# Mutations in an antibody Fv modelled against an Aha1-like domain protein

The target was the Activator of Hsp90 ATPase homologue 1/2-like C-terminal domain-containing protein from the Bacteroidota/Chlorobiota group.

Target (residues written without a prefix): MSRSVSSSIEVSAHPFRALHAFVDLDMMRSWWRVERGLVQPRAGGVWALAWERTDAGFRYFESGIVKVYTPGAELVVDNVVYFNPEHPVFGPMRLRVLVRASDGGSVIHVTQDGYGDGAEWDWYYEAVRQAWPATLGLLKQWLEEHPE

Starting Fv (heavy chain H: and light chain L:, each numbered sequentially): VH: DVQLQESGPSLVKPSQTLSLTCSVTGDSITSKGWSWIRKFPGNRLEYMGYVTRDGSTAYNPSLKSRISITRDTSKNQYYLDLNSVTTEDTATYYCANLDGDYWGQGTLVTVSA VL: DIVLTQSPATLSVTPGNSVSLSCRASQSIDELFHWYQQKSHESPRLLIKFNDQLGSGIPSRFSGSGSGTDFTLSINSVETEDFGMYFCQQLERDTATFGGGTKLEIK

The two are predicted to dock like this:
């Protein structure tokens, strides 16, 4: 099996709102700092996000095809590719967001897999492994500061 | 410190409704989610369902037509109702918080004519 | 639904030795996976949550690992109070299925 990155966090939000934060562009503009995107939360829909606008376009871009969307429970995005101008295109990968109810609200569990081999992939794997815990921390903070 | 205690009948007749109470002390019932789990003869555990701290419920699909979990915030209690029981519902019933850190002692319920 | 198969059904060990208990899922699951201990006449006790996080008050000789379909509970230097039943549980589906259990007993 390819390498996998997993990260979990408990948030003080209902499972529906916790998962909705991964498909609502207004929310992602706030907590994930996405600047442009298109998300169609249904099987076969587009999942496309862009960061850091410059005069030449967006610096970072990630896209994929939604395989599963079950509100309040699960998002699976297949064929994920990531563009960073200083590195090769990374992909295809899979992103999965799973949400379950907990005492404090919800647990969000993110899994990203499909990493290839080689030095560029090693760099990317380590970068994402460090990034997901921090990114989920930002989501937690935003959700708890903005209760519905 | 959070403590849970199951109460209710130890014997129920087939076709009746099994009703159990979980009394919670040491915390407010609205600060956590709460679940019911049962253990059959032969040590098989079955997760029955839960109520979240905001009052939403979810049930094991195998029980969905028969189960109801409710709570009474003024009494700091939550409840299990299981309709139309058969002898196959004989088990030890546990209440627990949703995260699974706190459990009651369990109460044996026998379904018999 | 997801079936959890625990093996072995019974594991005999001399105190001081280390053991591993296996739980296999019928389909791939992520880290929403717990381990419970239950001793005779006691309620279940949460040992490991989310595959690899210790429950409250659980000694560090317990650890969890695994991914996909294969998950392991490890007990380093088994102590006499560790004997009893061990159950795995998946939280991937609303059924929240438990495994059939492994009995850990003195050799």
């Amino acid at each position: 099996m390819s390498r996998s990155v997993s990260s979990s966090i408990e948030v003080s939000a209902h499972p529906f709102r916790a998962l909705h934060a991964f498909v609502d562009l207004d929310m992602m503009r706030s907590w994930w700092r996405v600047e442009r995107g298109l998300v169609q939360p249904r099987a076969g829909g587009v999942w496309a996000l862009a960061w850091e606008r410059t005069d030449a376009g967006f610096r970072y871009f990630e896209s994929g095809i939604v395989k599963v969307y079950t509100p309040g429970a699960e998002l699976v995005v297949d064929n994920v590719v990531y563009f960073n101008p200083e590195h090769p295109v990374f992909g295809p990968m899979r992103l999965r967001v799973l949400v379950r109810a907990s005492d404090g609200g919800s647990v969000i569990h993110v899994t990203q897999d499909g990493y290839g081999d080689g030095a560029e992939w090693d760099w990317y794997y380590e970068a994402v492994r460090q990034a997901w815990p921090a990114t989920l921390g930002l989501l937690k903070q935003w959700l708890e500061e903005h209760p519905e | 410190d959070v403590q849970l205690q199951e109460s209710g009948p130890s014997l129920v007749k087939p076709s009746q409704t099994l009703s159990l109470t979980c009394s919670v002390t040491g915390d407010s019932i609205t600060s956590k989610g709460w679940s019911w789990i049962r253990k059959f003869p032969g040590n098989r555990l079955e997760y029955m369902g839960y109520v979240t701290r905001d009052g939403s419920t979810a049930y094991n699909p195998s029980l969905k037509s028969r189960i109801s979990i409710t709570r009474d915030t003024s009494k700091n209690q939550y409840y299990l109702d299981l309709n139309s029981v058969t002898t196959e519902d004989t088990a030890t019933y546990y209440c627990a918080n949703l995260d699974g850190d706190y459990w009651g002692q369990g109460t044996l319920v026998t379904v018999s004519a | 639904d997801i079936v959890l198969t625990q093996s072995p059904a019974t594991l005999s060990v001399t105190p001081g030795n280390s053991v591993s208990l296996s739980c296999r899922a019928s389909q791939s699951i992520d880290e929403l996976f717990h381990w419970y201990q239950q001793k005779s006449h006691e309620s279940p006790r949460l040992l490991i949550k989310f595959n690899d996080q210790l429950g409250s008050g659980i000694p560090s000789r317990f650890s969890g690992s695994g991914s996909g379909t294969d998950f392991t509970l490890s007990i380093n230097s088994v102590e006499t109070e560790d004997f009893g039943m061990y159950f795995c549980q998946q939280l991937e589906r609303d059924t929240a299925t438990f495994g059939g259990g492994t009995k850990l007993e003195i050799k």

Every structure and effect reported here was computed rather than measured.

## Design 1: L:L91→F and L:R93→N

Both mutations lay in CDR-L3 of the starting Fv, the first template. L:L91 made a backbone hydrogen bond to target R100, which L:R93 only grazed. Predicted binding after the two mutations remained comparable, and the template was kept.

L:F91 retained the backbone bond and packed against R100, while L:N93 added a backbone bond to the same arginine. Elsewhere, H:R53 lost its hydrogen bond to S12. The gains and the loss may have offset each other.

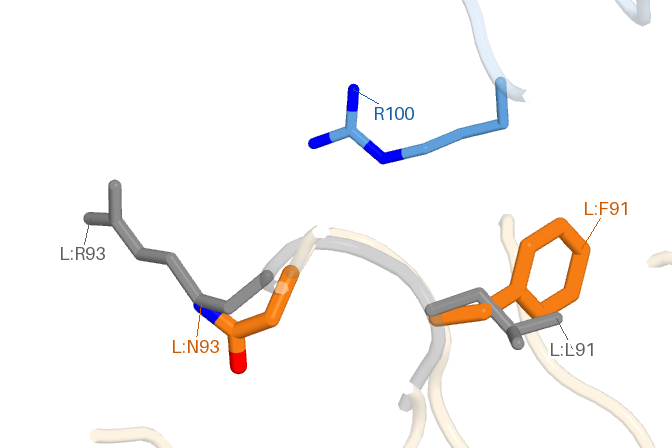
L:L91→F and L:R93→N beside R100, with old side chains in gray, new ones in orange and target residues in blue. In every panel, a dashed line is a polar contact in that particular model; the text counts only contacts that most of the models share.

## Design 2: H:N97→K and L:L91→F

H:N97 in CDR-H3 packed on and hydrogen-bonded to D103, in a target loop, and L:L91 bonded to R100 through its backbone. With these mutations introduced, the predicted verdict was severe impairment, and both were discarded.

No reliable complex was obtained. Because L:F91 had been tolerated in design 1, suspicion fell on H:K97, although it was not tested alone. Lysine could complement the charge of D103 but may have been too long to replace a compact amide.

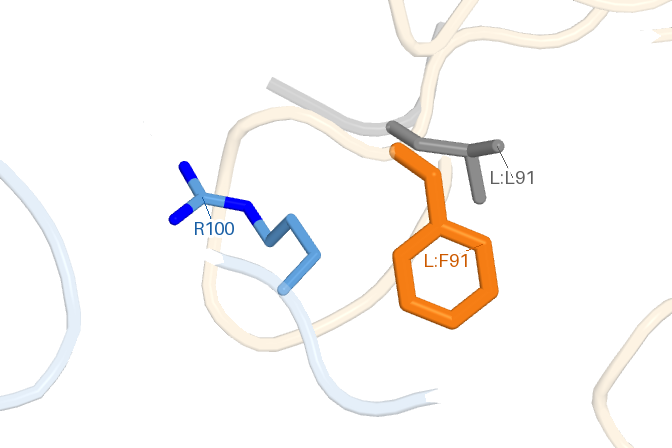
L:L91→F near R100, with the variant laid onto the earlier design's pose.

## Design 3: H:K32→N and L:L32→M

H:K32 in CDR-H1 rested against D103, and L:L32 in CDR-L1 packed on the target strand residues L98 and H109. With this pair, the binder ended up binding far worse in the prediction, so the template stood.

The binder could not be placed with confidence, leaving no contacts to explain the result. Removing a positive charge beside D103 or exchanging a branched leucine for flexible methionine could each have contributed.

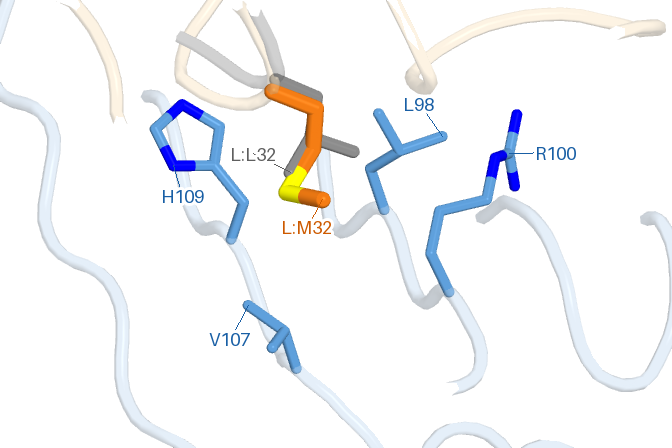
L:L32→M among target L98, R100, V107 and H109, with the variant laid onto the earlier design's pose.

## Design 4: H:G33→L

H:G33 in CDR-H1 hydrogen-bonded to D103 through its backbone. The predicted effect of leucine here was strongly detrimental, and glycine was retained.

The model yielded no dependable binding arrangement, so the cause was unclear. Leucine adds bulk and restricts the backbone, which this particular template may have been unable to absorb.

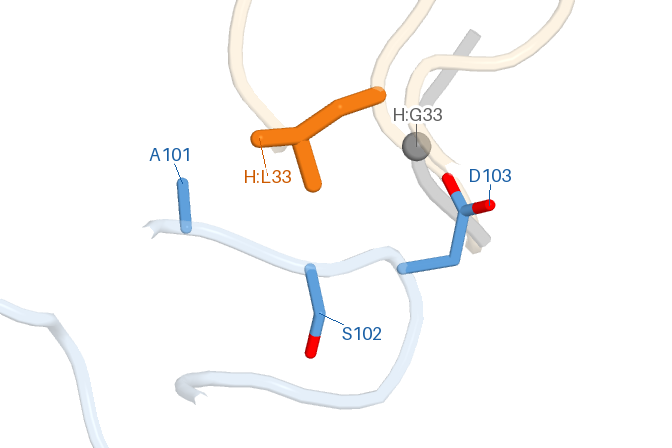
H:G33→L beside A101, S102 and D103.

## Design 5: H:R53→K and H:D99→N

H:R53 in CDR-H2 packed on G104 and hydrogen-bonded to its backbone and to S12. H:D99 in CDR-H3 packed on and bonded to D103, but held a negative charge close to both D103 and E10. Predicted binding to the target improved after these mutations, and this design became the template.

H:K53 kept the G104 contacts and gave up S12. H:N99 preserved the earlier D103 contacts and added side-chain hydrogen bonds to E10 and D103. Asparagine has nearly the shape of aspartate but is neutral and donates hydrogen bonds, so it probably turned repulsion into attraction. The two mutations were not tested separately.

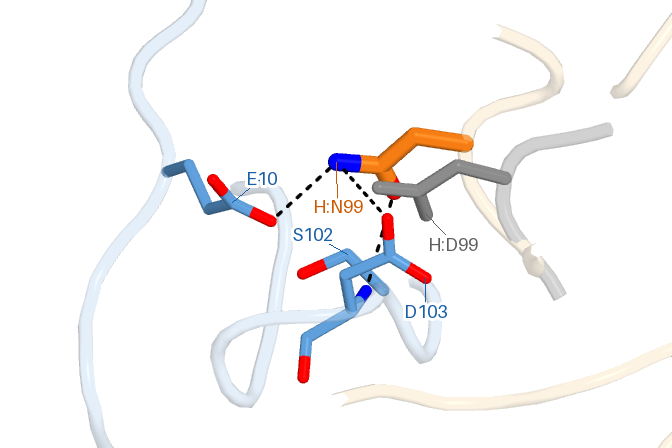
H:D99→N with E10, S102 and D103.

## Design 6: H:L98→I and H:N99→R

In CDR-H3, H:L98 packed on A101 and S102 and made a backbone bond to D103, while H:N99 linked E10 and D103. Relative to the template, this variant sharply reduced predicted binding and was dropped.

H:I98 no longer reached A101. H:R99 formed a salt bridge with E10 but lost the packing and side-chain bonds to D103. Both positions kept their backbone bonds, and the H:G33 bond shifted to the D103 backbone. Charge complementarity apparently could not make up for a poorer fit at one or both positions.

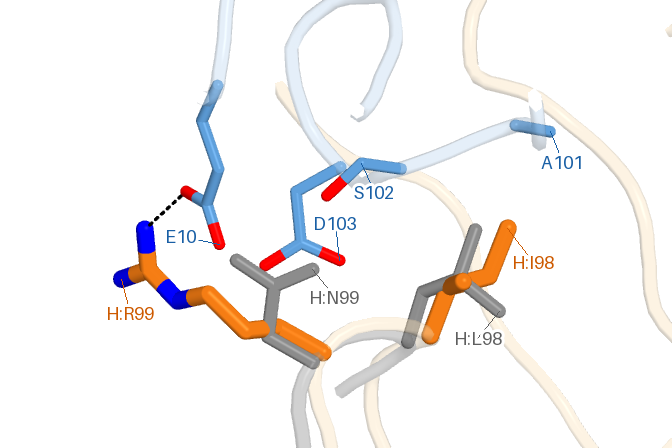
H:L98→I and H:N99→R with E10, A101, S102 and D103.

## Design 7: H:S56→E

H:S56 in CDR-H2 made only marginal contact with H14, a histidine in a target loop. Predicted binding of the target improved after this mutation, which was carried into the template.

H:E56 packed on target H14 and hydrogen-bonded to it, probably because the longer side chain spanned a gap that serine could not. The light chain also adjusted: L:E31 gained a bond to S6, and L:D30 packed on R96 while losing a backbone bond to target H109.

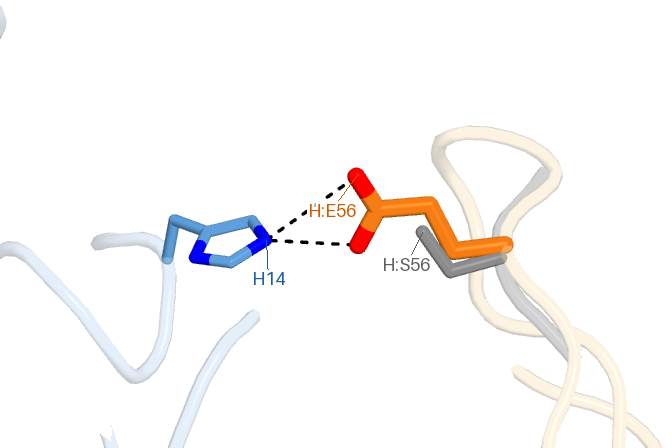
H:S56→E beside target H14.

## Design 8: H:E56→D and H:N99→M

H:E56 engaged target H14, and H:N99 bonded to E10 and D103. Once both were replaced, the computed verdict was a large impairment, and the template was unchanged.

H:D56, with the same charge but one methylene fewer, scarcely reached the histidine. H:M99 packed on S102 and D103 but made none of the asparagine's hydrogen bonds, and H:K53 lost its bond to G104. Shorter reach and lost polar contacts probably both mattered.

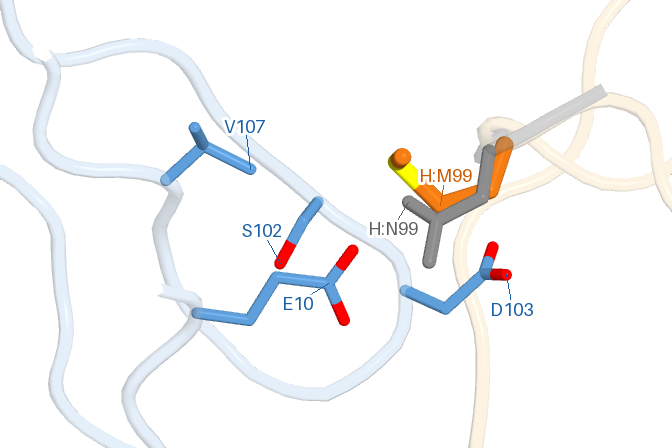
H:N99→M with E10, S102, D103 and V107.

## Design 9: L:I29→D and L:E92→Q

L:I29 in CDR-L1 had no consistent target contact. L:E92 in CDR-L3 formed a salt bridge with R96 and a backbone bond to R100. As for this pair, the binder ended up with better predicted binding, and it became the template.

L:D29 and its neighbor L:S28 both gained backbone bonds to R96. L:Q92 kept the R100 bond but lost the salt bridge. L:D30 switched its salt bridges from R94 and R96 to R100, and L:E31 paired with R96. Moving a negative charge from CDR-L3 to CDR-L1 may have aligned the acidic loop better with these strand arginines, though neither mutation could be credited alone.

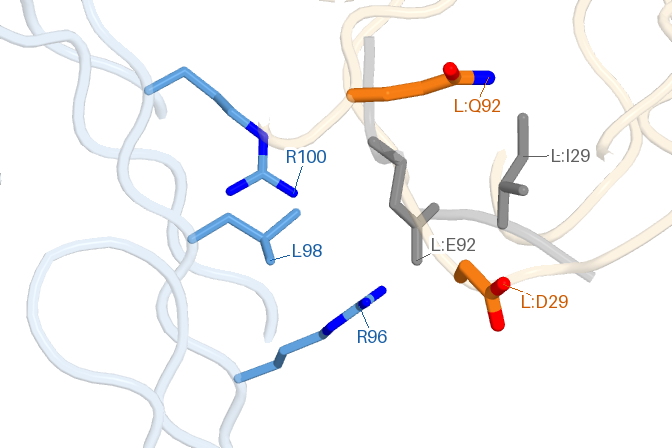
L:I29→D and L:E92→Q with target R96, L98 and R100.

## Design 10: H:N99→M and L:D29→Y

H:N99 bridged E10 and D103, and L:D29 bonded to R96 through its backbone. The modelled effect of these mutations on binding was detrimental, and neither was kept.

H:M99 retained only a backbone bond to D103. L:Y29 preserved the R96 bond, but the bonds from L:S28 to R96, L:E31 to T111 and H:K53 to G104 disappeared. Losing the amide at one site and the negative charge at the other plausibly loosened both regions.

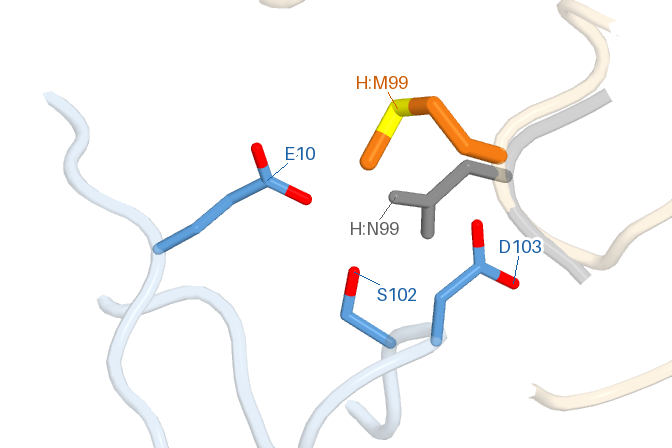
H:N99→M in design 10, with E10, S102 and D103.

## Design 11: H:N99→M and L:Q92→Y

The same H:N99 bridge between E10 and D103 was mutated together with L:Q92, whose backbone bonded to R100. Predicted binding to the target was reduced, so the template remained.

H:M99 packed on S102 and D103 and kept its backbone bond, but H:K53 again lost its G104 bond. L:Y92 hardly touched R100, which bonded to the L:R93 backbone instead. All three designs containing H:M99 had fared worse, suggesting that packing could not replace the amide's hydrogen bonds, although each carried a second mutation.

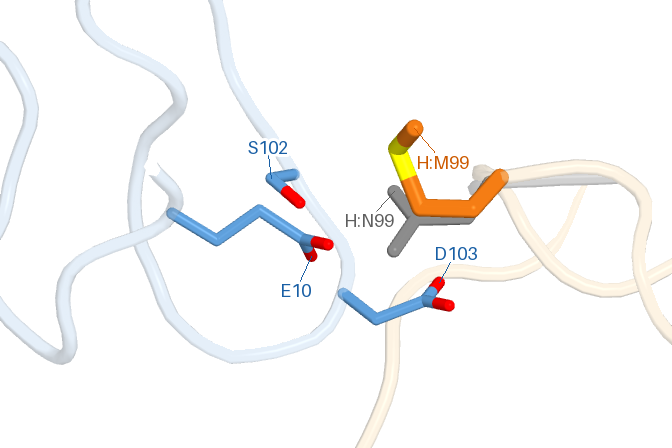
H:N99→M in design 11, with E10, S102 and D103.

## Design 12: H:L98→D

H:L98 lay against A101 and S102, with its backbone bonded to D103. Compared with the template, the aspartate variant greatly reduced predicted binding and was set aside.

No credible pose emerged. The mutation probably removed useful hydrophobic packing while placing another carboxylate near D103.

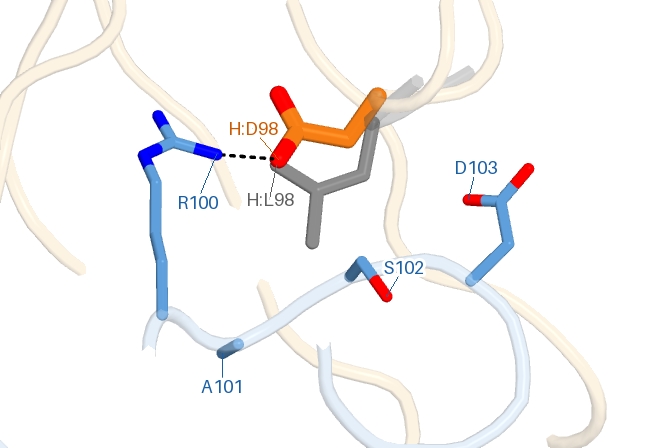
H:L98→D with R100, A101, S102 and D103.

## Design 13: H:K32→R and H:K53→R

H:K32 packed on D103, while H:K53 packed on G104 and bonded to its backbone. Computed binding after the two mutations remained comparable, and the lysines were kept.

H:R32 added a salt bridge to D103 and H:R53 restored the S12 bond, but H:N99 lost one bond to D103. Either basic residue seemed acceptable at these positions, which indirectly pointed to H:D99→N as the source of the gain in design 5.

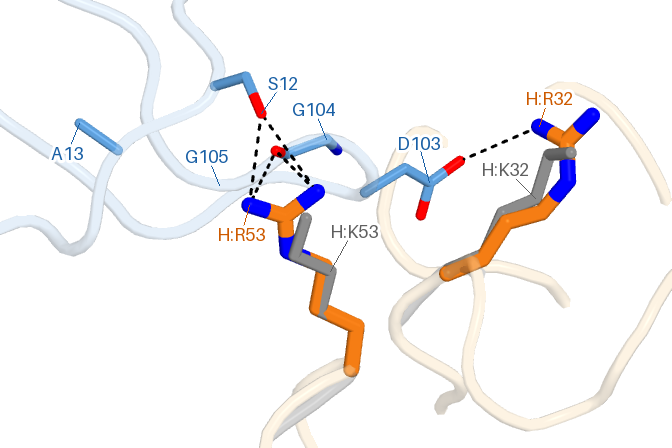
H:K32→R and H:K53→R with S12, A13, D103, G104 and G105.

## Design 14: H:G33→L

H:G33, still bonded to D103 through its backbone, was mutated again, now in the design 9 template. The predicted verdict was essentially no change, and glycine stayed.

H:L33 kept the backbone bond. H:K53 moved from G104 to the D103 backbone, and H:Y50 lost its packing on A101. The contrast with design 4 suggested that the intervening mutations let the interface accommodate extra bulk.

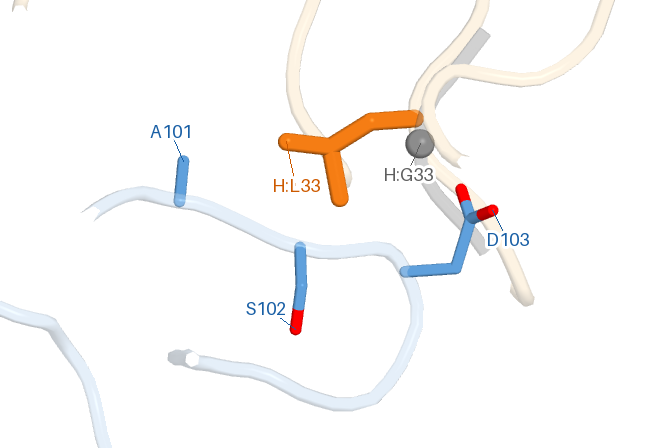
H:G33→L in design 14, with A101, S102 and D103.

## Final design and what the predictions favored

Design 9 was the best overall, carrying H:R53→K, H:S56→E, H:D99→N, L:I29→D and L:E92→Q. Its interface was confidently modelled, and its predicted binding was far better than that of the starting Fv.

Final Fv: VH: DVQLQESGPSLVKPSQTLSLTCSVTGDSITSKGWSWIRKFPGNRLEYMGYVTKDGETAYNPSLKSRISITRDTSKNQYYLDLNSVTTEDTATYYCANLNGDYWGQGTLVTVSA VL: DIVLTQSPATLSVTPGNSVSLSCRASQSDDELFHWYQQKSHESPRLLIKFNDQLGSGIPSRFSGSGSGTDFTLSINSVETEDFGMYFCQQLQRDTATFGGGTKLEIK

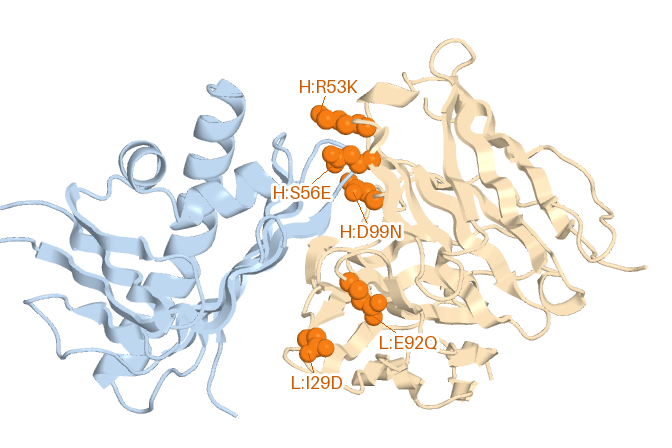
The final complex, with the target in pale blue, the binder in pale orange and side chains that differ from the start as orange spheres.

On the heavy chain, the predictions favored a close, polar fit around target D103. This came from compact amides at H:97 and H:99, the latter also reaching E10, and from leucine at H:98 against A101 and S102. Lysine or arginine suited H:32 and H:53, while glutamate at H:56 had the length to reach target H14.

On the light chain, they favored acidic residues at L:29 to L:31 facing R94, R96 and R100, accompanied by glutamine at L:92. L:L32 and L:F50 supplied packing on the target strands.

The predictions argued against aspartate at H:98 and, less directly, against acidic or long side chains at H:99, lysine at H:97 and a shorter acid at H:56. Bulk at H:33 was risky and brought no benefit. New salt bridges did not by themselves improve predicted binding when hydrogen bonds around D103 were lost.